# Reshaping a minibinder for a HypC-family chaperone

The target is a bacterial hydrogenase formation chaperone of the HypC/HybG/HupF family.

Target sequence: MCLSIPGKLIEITSDIDPLFRTGKVSFEGVNKEVNLTMVPEAKIGDYVLVHVGTAIGTIDEDEAQKTFQLLKEMGELEDEDFKNWAARSDEKG

Starting minibinder, 86 residues: SSFFFRNMSRKEMAEFLMKKLRRRLRIVRREIRRIGPAGLSESFIDRVVEIVQVAQDIKMNFKNGRYDEVERNVKRADRLLDELEQ

Predicted complex (target, then binder):
């Protein structure tokens, strides 16, 4: 059971080492540090699909919205553990 | 000097292994882009995440001078990559 969450890439925070590329991703306005090693083509403003702190691919805005809506309908975004994880992000990049 | 031929430092070996791993990861990144994230199986995604986590361990161990751990990490990443290519 894998939960992958779409988010918007808003900042590239480290790009010096190809093994350790990172960026800040916004999930409904909550910012999280995400590993971007697998998405070298991702640019600020792009949506990425994130699984366990790692972006596994890019996804267009329409598909990101559909995925988000599905997760809401399944109760996955209303789960207290998910809300706590999402709400605990520091906004400083 | 002759000691570089016979006694490559553990740091130099770790750097060499990391270069090789970076090349293999580029192949994985191309494959993900070709298939698209919606086309990836759950087991493929889990394997990629595990490889990335090993890569984070490599960075930490290299920074801390634990080059024998880097070698072990690369071997694990290589095994995961081998399984991924099946």
């Amino acid at each position: 059971m894998c939960l992958s969450i779409p988010g918007k890439l808003i900042e590239i925070t480290s790009d010096i080492d190809p093994l350790f590329r990172t960026g800040k991703v916004s999930f409904e306005g909550v910012n999280k540090e995400v590993n971007l090693t697998m998405v070298p083509e991702a640019k600020i403003g792009d949506y990425v699909l994130v699984h366990v702190g790692t972006a596994i691919g890019t996804i267009d805005e329409d598909e990101a919205q559909k995925t988000f809506q599905l997760l809401k309908e399944m109760g996955e975004l209303e789960d207290e553990d998910f809300k706590n994880w999402a709400a605990r992000s520091d906004e400083k990049g | 000097s002759s000691f570089f031929f016979r006694n490559m430092s553990r740091k130099e070996m770790a750097e060499f292994l990391m270069k090789k791993l970076r090349r293999r990861l580029r192949i994985v990144r191309r494959e993900i882009r070709r298939i698209g994230p919606a086309g990836l199986s759950e087991s493929f995604i889990d394997r990629v995440v595990e490889i990335v986590q090993v890569a984070q361990d490599i960075k930490m161990n290299f920074k801390n001078g634990r080059y024998d751990e880097v070698e072990r990490n690369v071997k694990r990443a290589d095994r995961l990559l081998d399984e991924l290519e099946q």

The site on the target spans strands carrying N35, L49, H51, T54, I56 and G57, loops carrying D17 to F20, M38, P40, E41, V52 and I59, and helical residues E63 and T67. All structures and binding changes here come from a model's assessment of each predicted interface, not from measurement.

Each round makes substitutions in the parent, the best binder so far. At the outset, the model cannot place the binder on the target with confidence.

## Round 1: V49Y

V49, in the binder's third helix, has no assignable contacts when tyrosine replaces it. Computed binding goes down. The variant's placement is also uncertain, so contacts cannot explain the drop, and valine stays.

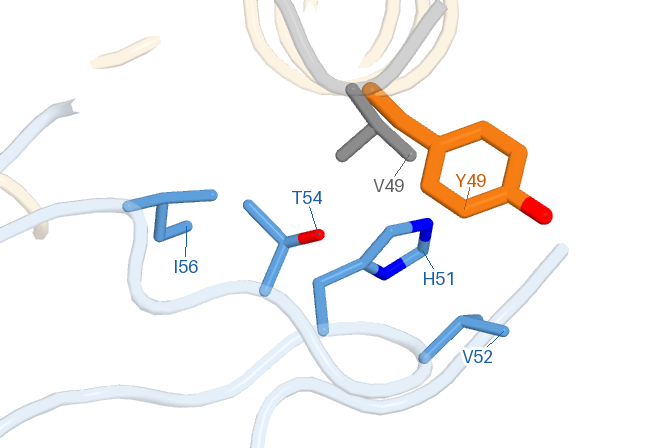
V49Y, with the old side chain in gray, the new one in orange, and target H51, V52, T54 and I56 in blue. Here and below, any dashes link polar atoms that lie close in one sampled model; the text follows the consensus of the predictions, so the two can differ.

## Round 2: V48I

The neighboring V48, likewise without known partners, grows by one carbon to isoleucine. The calculation rates the two designs about equally. No reliable binding arrangement emerges, and the parent is kept.

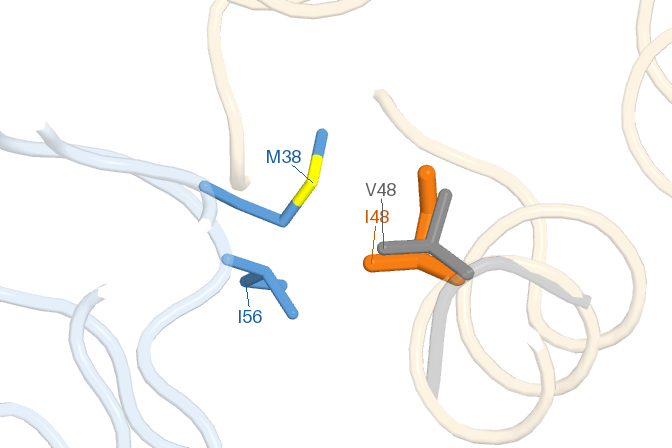
V48I beside target M38 and I56.

## Round 3: Q53I

Polar Q53, on the same helix of the unplaced binder, becomes hydrophobic isoleucine. Predicted binding is essentially unchanged. The added nonpolar surface does not settle the binder's position, and the substitution is dropped.

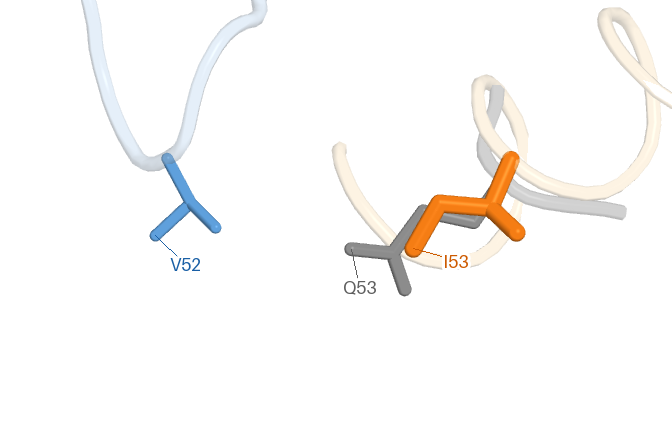
Q53I near target V52.

## Round 4: A55I

Further along helix 3, small A55, also without defined contacts, becomes isoleucine. This variant is a far better predicted binder and becomes the parent.

The binder now docks confidently, with I55 against target L19 and F20. A branched hydrocarbon side chain can bury more of this hydrophobic loop than alanine's methyl group can, which probably gives the helix an anchor.

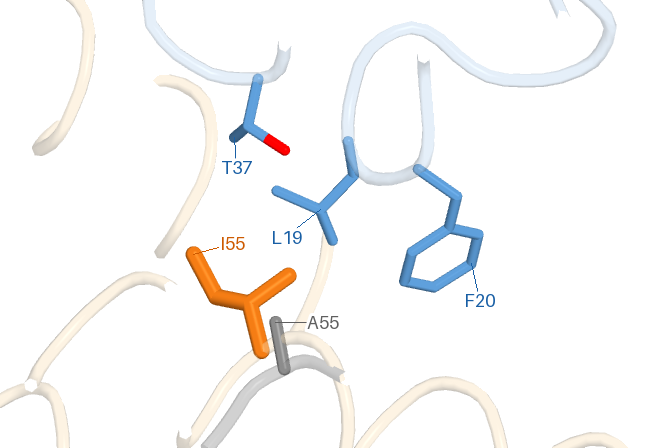
A55I with target L19, F20 and T37.

## Round 5: P37W, I45F and V48M

Three binder residues grow together. Loop residue P37 rests on target L49 and G57, while in helix 3, I45 meets target H51 and I56, and V48 meets target M38. The calculation strongly disfavors the combination, so the parent stands.

The model can no longer dock the binder reliably. Larger side chains may overcrowd a surface that already fits, though no single substitution can be blamed.

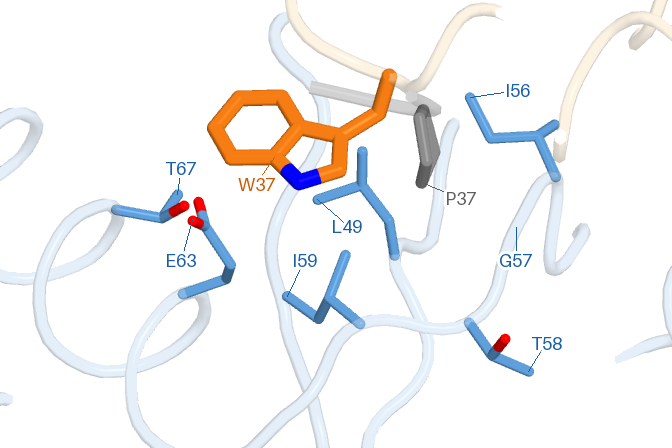
P37W among target residues including L49, G57 and I59.

## Round 6: A38L

Binder A38, in the loop between helices 2 and 3, only grazes target L49. With leucine in its place, computed binding goes up, and the substitution is carried forward.

L38 lies against both L49 and I59 of the target. Its longer side chain appears to cover a hydrophobic patch mostly beyond alanine's reach.

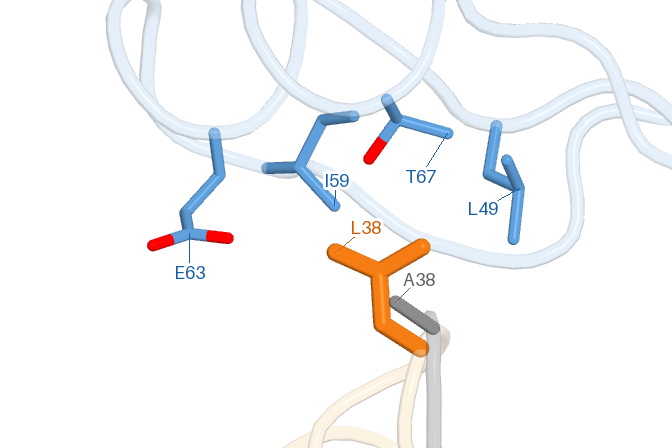
A38L with target L49, I59, E63 and T67.

## Round 7: R33L, P37A and K59L

In the parent, R33 of helix 2 brushes target E41, P37 contacts target L49, G57 and I59, and K59 of helix 3 lies along target F20. The triple variant is a poorer predicted binder and is set aside.

L33 has no lasting contact, A37 no longer reaches target I59, and L59 still meets target F20. Binder Q56 also loses its hydrogen bond to target N35. Removing a positive charge near a glutamate, or the proline's rigid ring, could each contribute, but the effects are not separated.

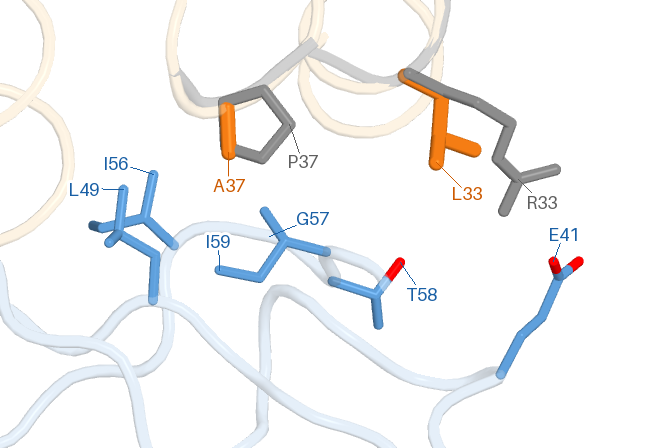
P37A and R33L with target residues including E41, L49, G57 and I59.

## Round 8: V52H

Histidine replaces binder V52, which sits in helix 3 against target N35, M38 and T54. Computed binding falls sharply, and valine is retained.

H52 forms a hydrogen bond to target N35 but loses contact with M38. Elsewhere, binder L21 reaches target L19, while the hydrogen bonds from binder D46 to target H51 and from binder Q56 to target N35 disappear. The larger, polar ring probably shifts the helix, costing more than its own hydrogen bond returns.

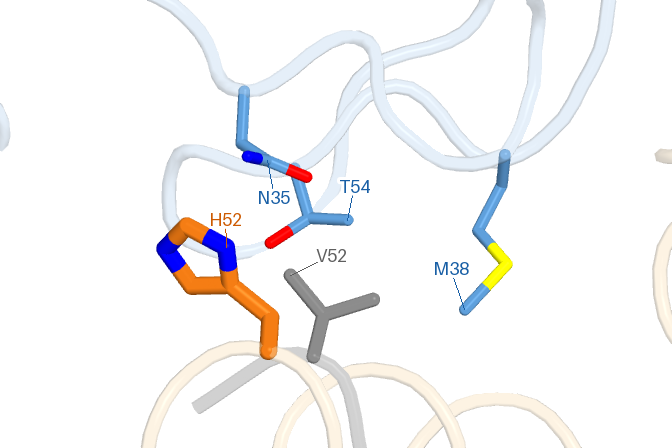
V52H with target N35, M38 and T54.

## Round 9: M13K

M13, in binder helix 2, makes no consistent contact with the target and is changed to lysine. The calculation shows no real preference. K13 also stays clear of the interface, which likely explains why the new charge matters so little. The parent remains.

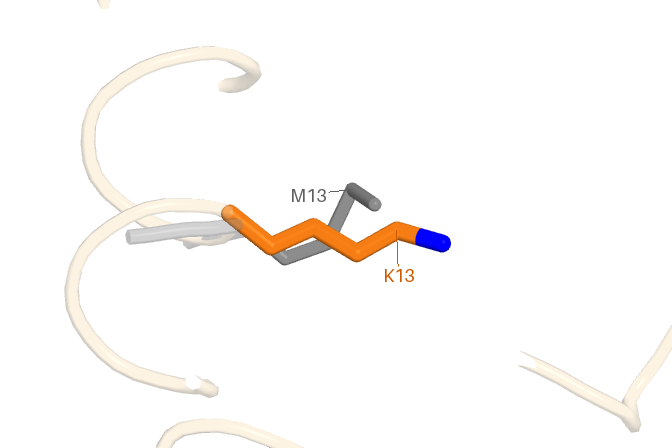
M13K, with no target residue close enough to draw.

## Round 10: L40M

Binder loop residue L40, in glancing contact with target I56, becomes methionine. The result is a much poorer predicted binder, so leucine stays.

M40 engages target I56 more fully, and binder I32 gains contact with target M38, yet binder D46 and Q56 again lose their hydrogen bonds. Leucine's shape may help hold the loop and the following helix in position. Closer local contact need not improve the whole interface.

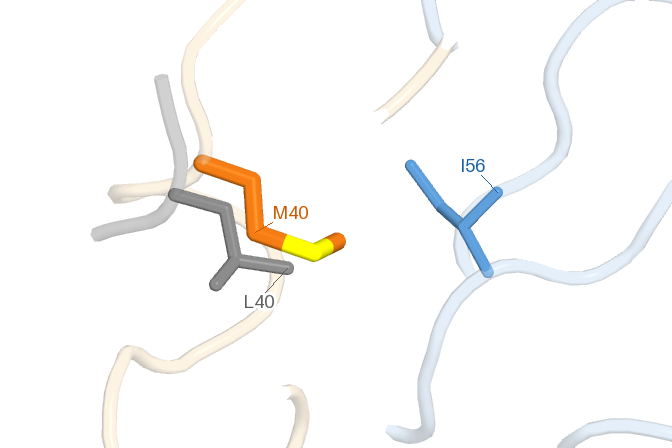
L40M next to target I56.

## Round 11: R24L, L38A and V52L

Binder R24, in helix 2, has no stable target partner. L38 covers target L49 and I59, and binder V52 meets target N35, M38 and T54. Changing all three sends computed binding far down, and none is kept.

The variant has no dependable placement. Returning to A38 gives up the gain of round 6, and leucine may be too bulky at position 52, but the share of each substitution is unknown.

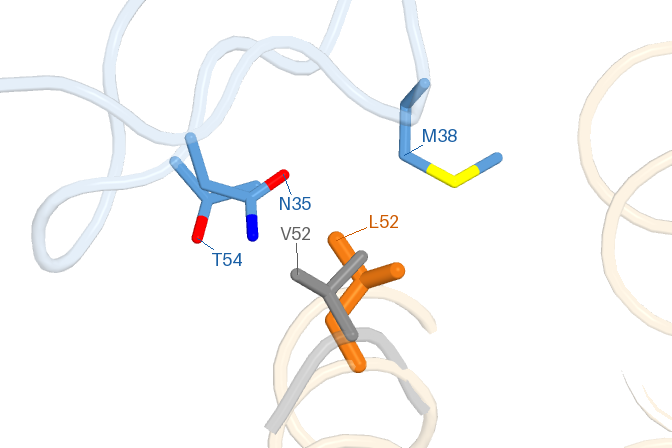
V52L with target N35, M38 and T54.

## Round 12: I58F

I58, in binder helix 3, leans on target F20 and is replaced by phenylalanine. Computed binding holds about level.

F58 keeps the same partner, and binder V52 picks up target T37. The position seems to have room for a ring without benefiting from one, so the parent keeps isoleucine.

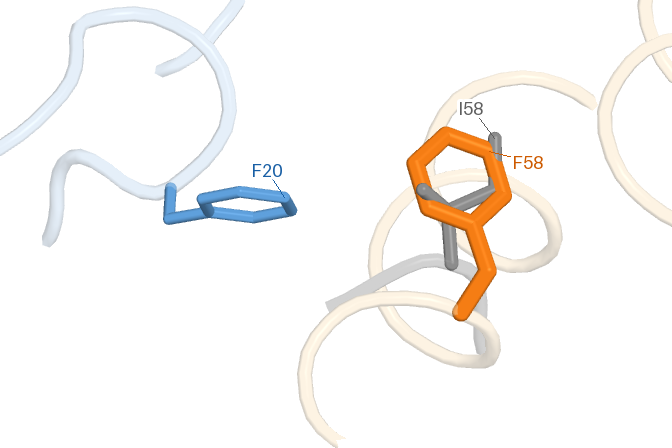
I58F beside target F20.

## Round 13: R33T, L40Y and Q53L

Binder R33 and L40 lightly touch target E41 and I56, respectively, while Q53 has no regular partner. This set is heavily disfavored by the calculation and is discarded.

Y40 presses against target I56, but T33 and L53 make no persistent contact. Binder L21 gains target L19, binder V28 loses target M38, and the hydrogen bonds from binder D46 and Q56 vanish. The resemblance to round 10 suggests that replacing L40 contributes, although the other substitutions may too.

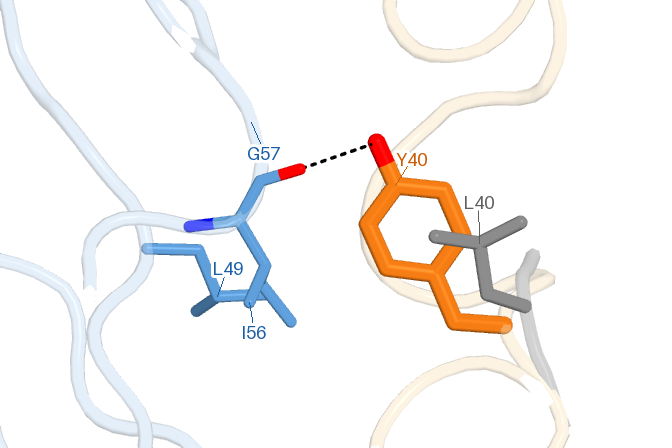
L40Y with target L49, I56 and G57.

## Round 14: M13Q, R26E and R29V

All three positions lie in binder helix 2. M13 and R26 have no sustained target contact, while R29 lies across target M38 and P40. The calculation favors this variant, which becomes the parent.

V29 keeps the arginine's partners, and binder R33 now settles against target E41. Valine may suit the nonpolar methionine and proline better than a long, charged side chain does, but credit belongs to the set. Binder Q56 loses its hydrogen bond to target N35 here too, so that bond appears dispensable.

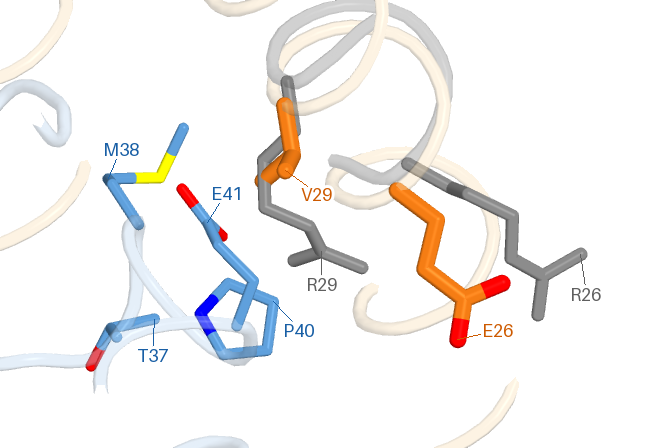
R29V and R26E with target T37, M38, P40 and E41.

## Round 15: R22P, L38A and E42I

Binder R22, in helix 2, forms a salt bridge with target D17 and touches P18. L38 now contacts target L49, I59 and E63, and E42 of helix 3 skims target M1. Predicted binding drops steeply, leaving the parent in place.

P22 meets target P18 and L19 but cannot form the salt bridge, A38 only grazes target L49, and I42 has no firm partner. Binder M18 also loses target L19. The shortened side chain at 38 probably hurts, given round 6, and proline may add to the cost by removing a charge pair and distorting the helix.

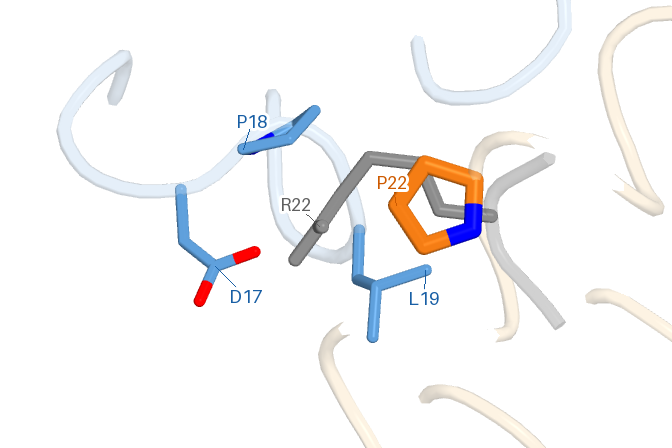
R22P with target D17, P18 and L19.

## Round 16: V48I

The substitution from round 2 returns, now in a docked parent whose V48 contacts target M38. Computed binding scarcely moves.

I48 reaches target I56 as well as M38, but binder V52 loses its contact with M38. The gain and loss may cancel, and valine is kept.

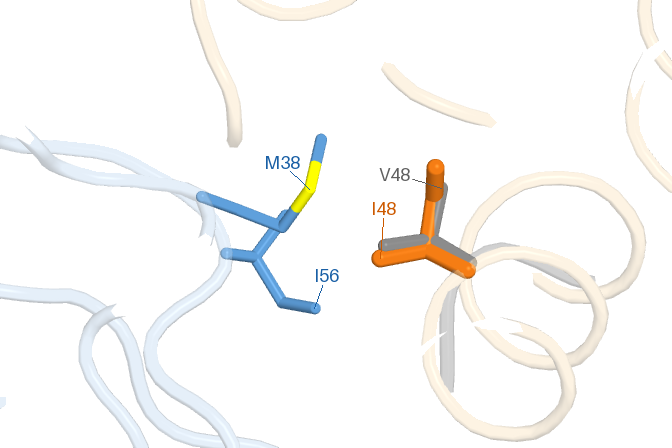
V48I with target M38 and I56.

## The resulting design

The best design is the one from round 14, carrying M13Q, R26E, R29V, A38L and A55I. It is a far better predicted binder than the start, with a confidently modelled interface.

Final sequence: SSFFFRNMSRKEQAEFLMKKLRRRLEIVVREIRRIGPLGLSESFIDRVVEIVQVIQDIKMNFKNGRYDEVERNVKRADRLLDELEQ

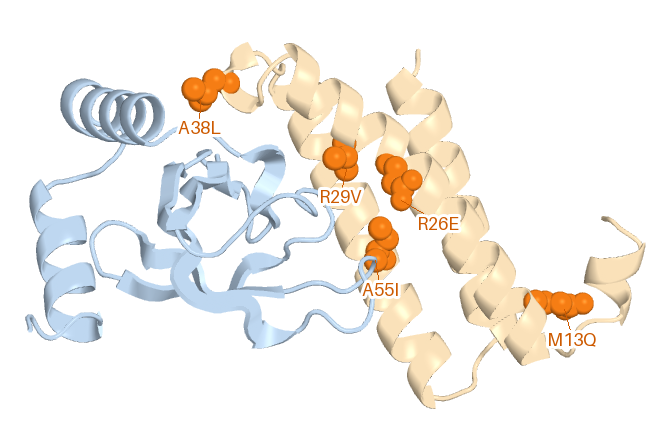
The final complex, with the target in pale blue, the binder in pale orange, and side chains that differ from the start as orange spheres.

## What this target wants from a binder

The predictions favor branched hydrophobic side chains on two patches: isoleucine at binder position 55 for target L19 and F20, and leucine at 38 for target L49 and I59. Each improves computed binding as a single substitution for alanine. Binder M18, I58 and K59 help cover the first patch, and P37 the second.

The favored design surrounds target M38 with compact valines at binder positions 28, 29, 48 and 52. Binder I32 and I45 cover target I56, and binder V49 meets target H51 and V52. Charged binder residues complete the interface: R22 and R33 form salt bridges with target D17 and E41, and D46 hydrogen-bonds to target H51. None of these polar pairs is tested alone, although loss of the last accompanies several large drops.

The calculation disfavors histidine at binder position 52, methionine at 40 and, in the undocked starting design, tyrosine at 49. It also disfavors combinations that enlarge several contact residues at once, shrink L38 or put proline into helix 2. Overall, it favors filling out small residues that face hydrophobic patches while preserving the shapes that already fit.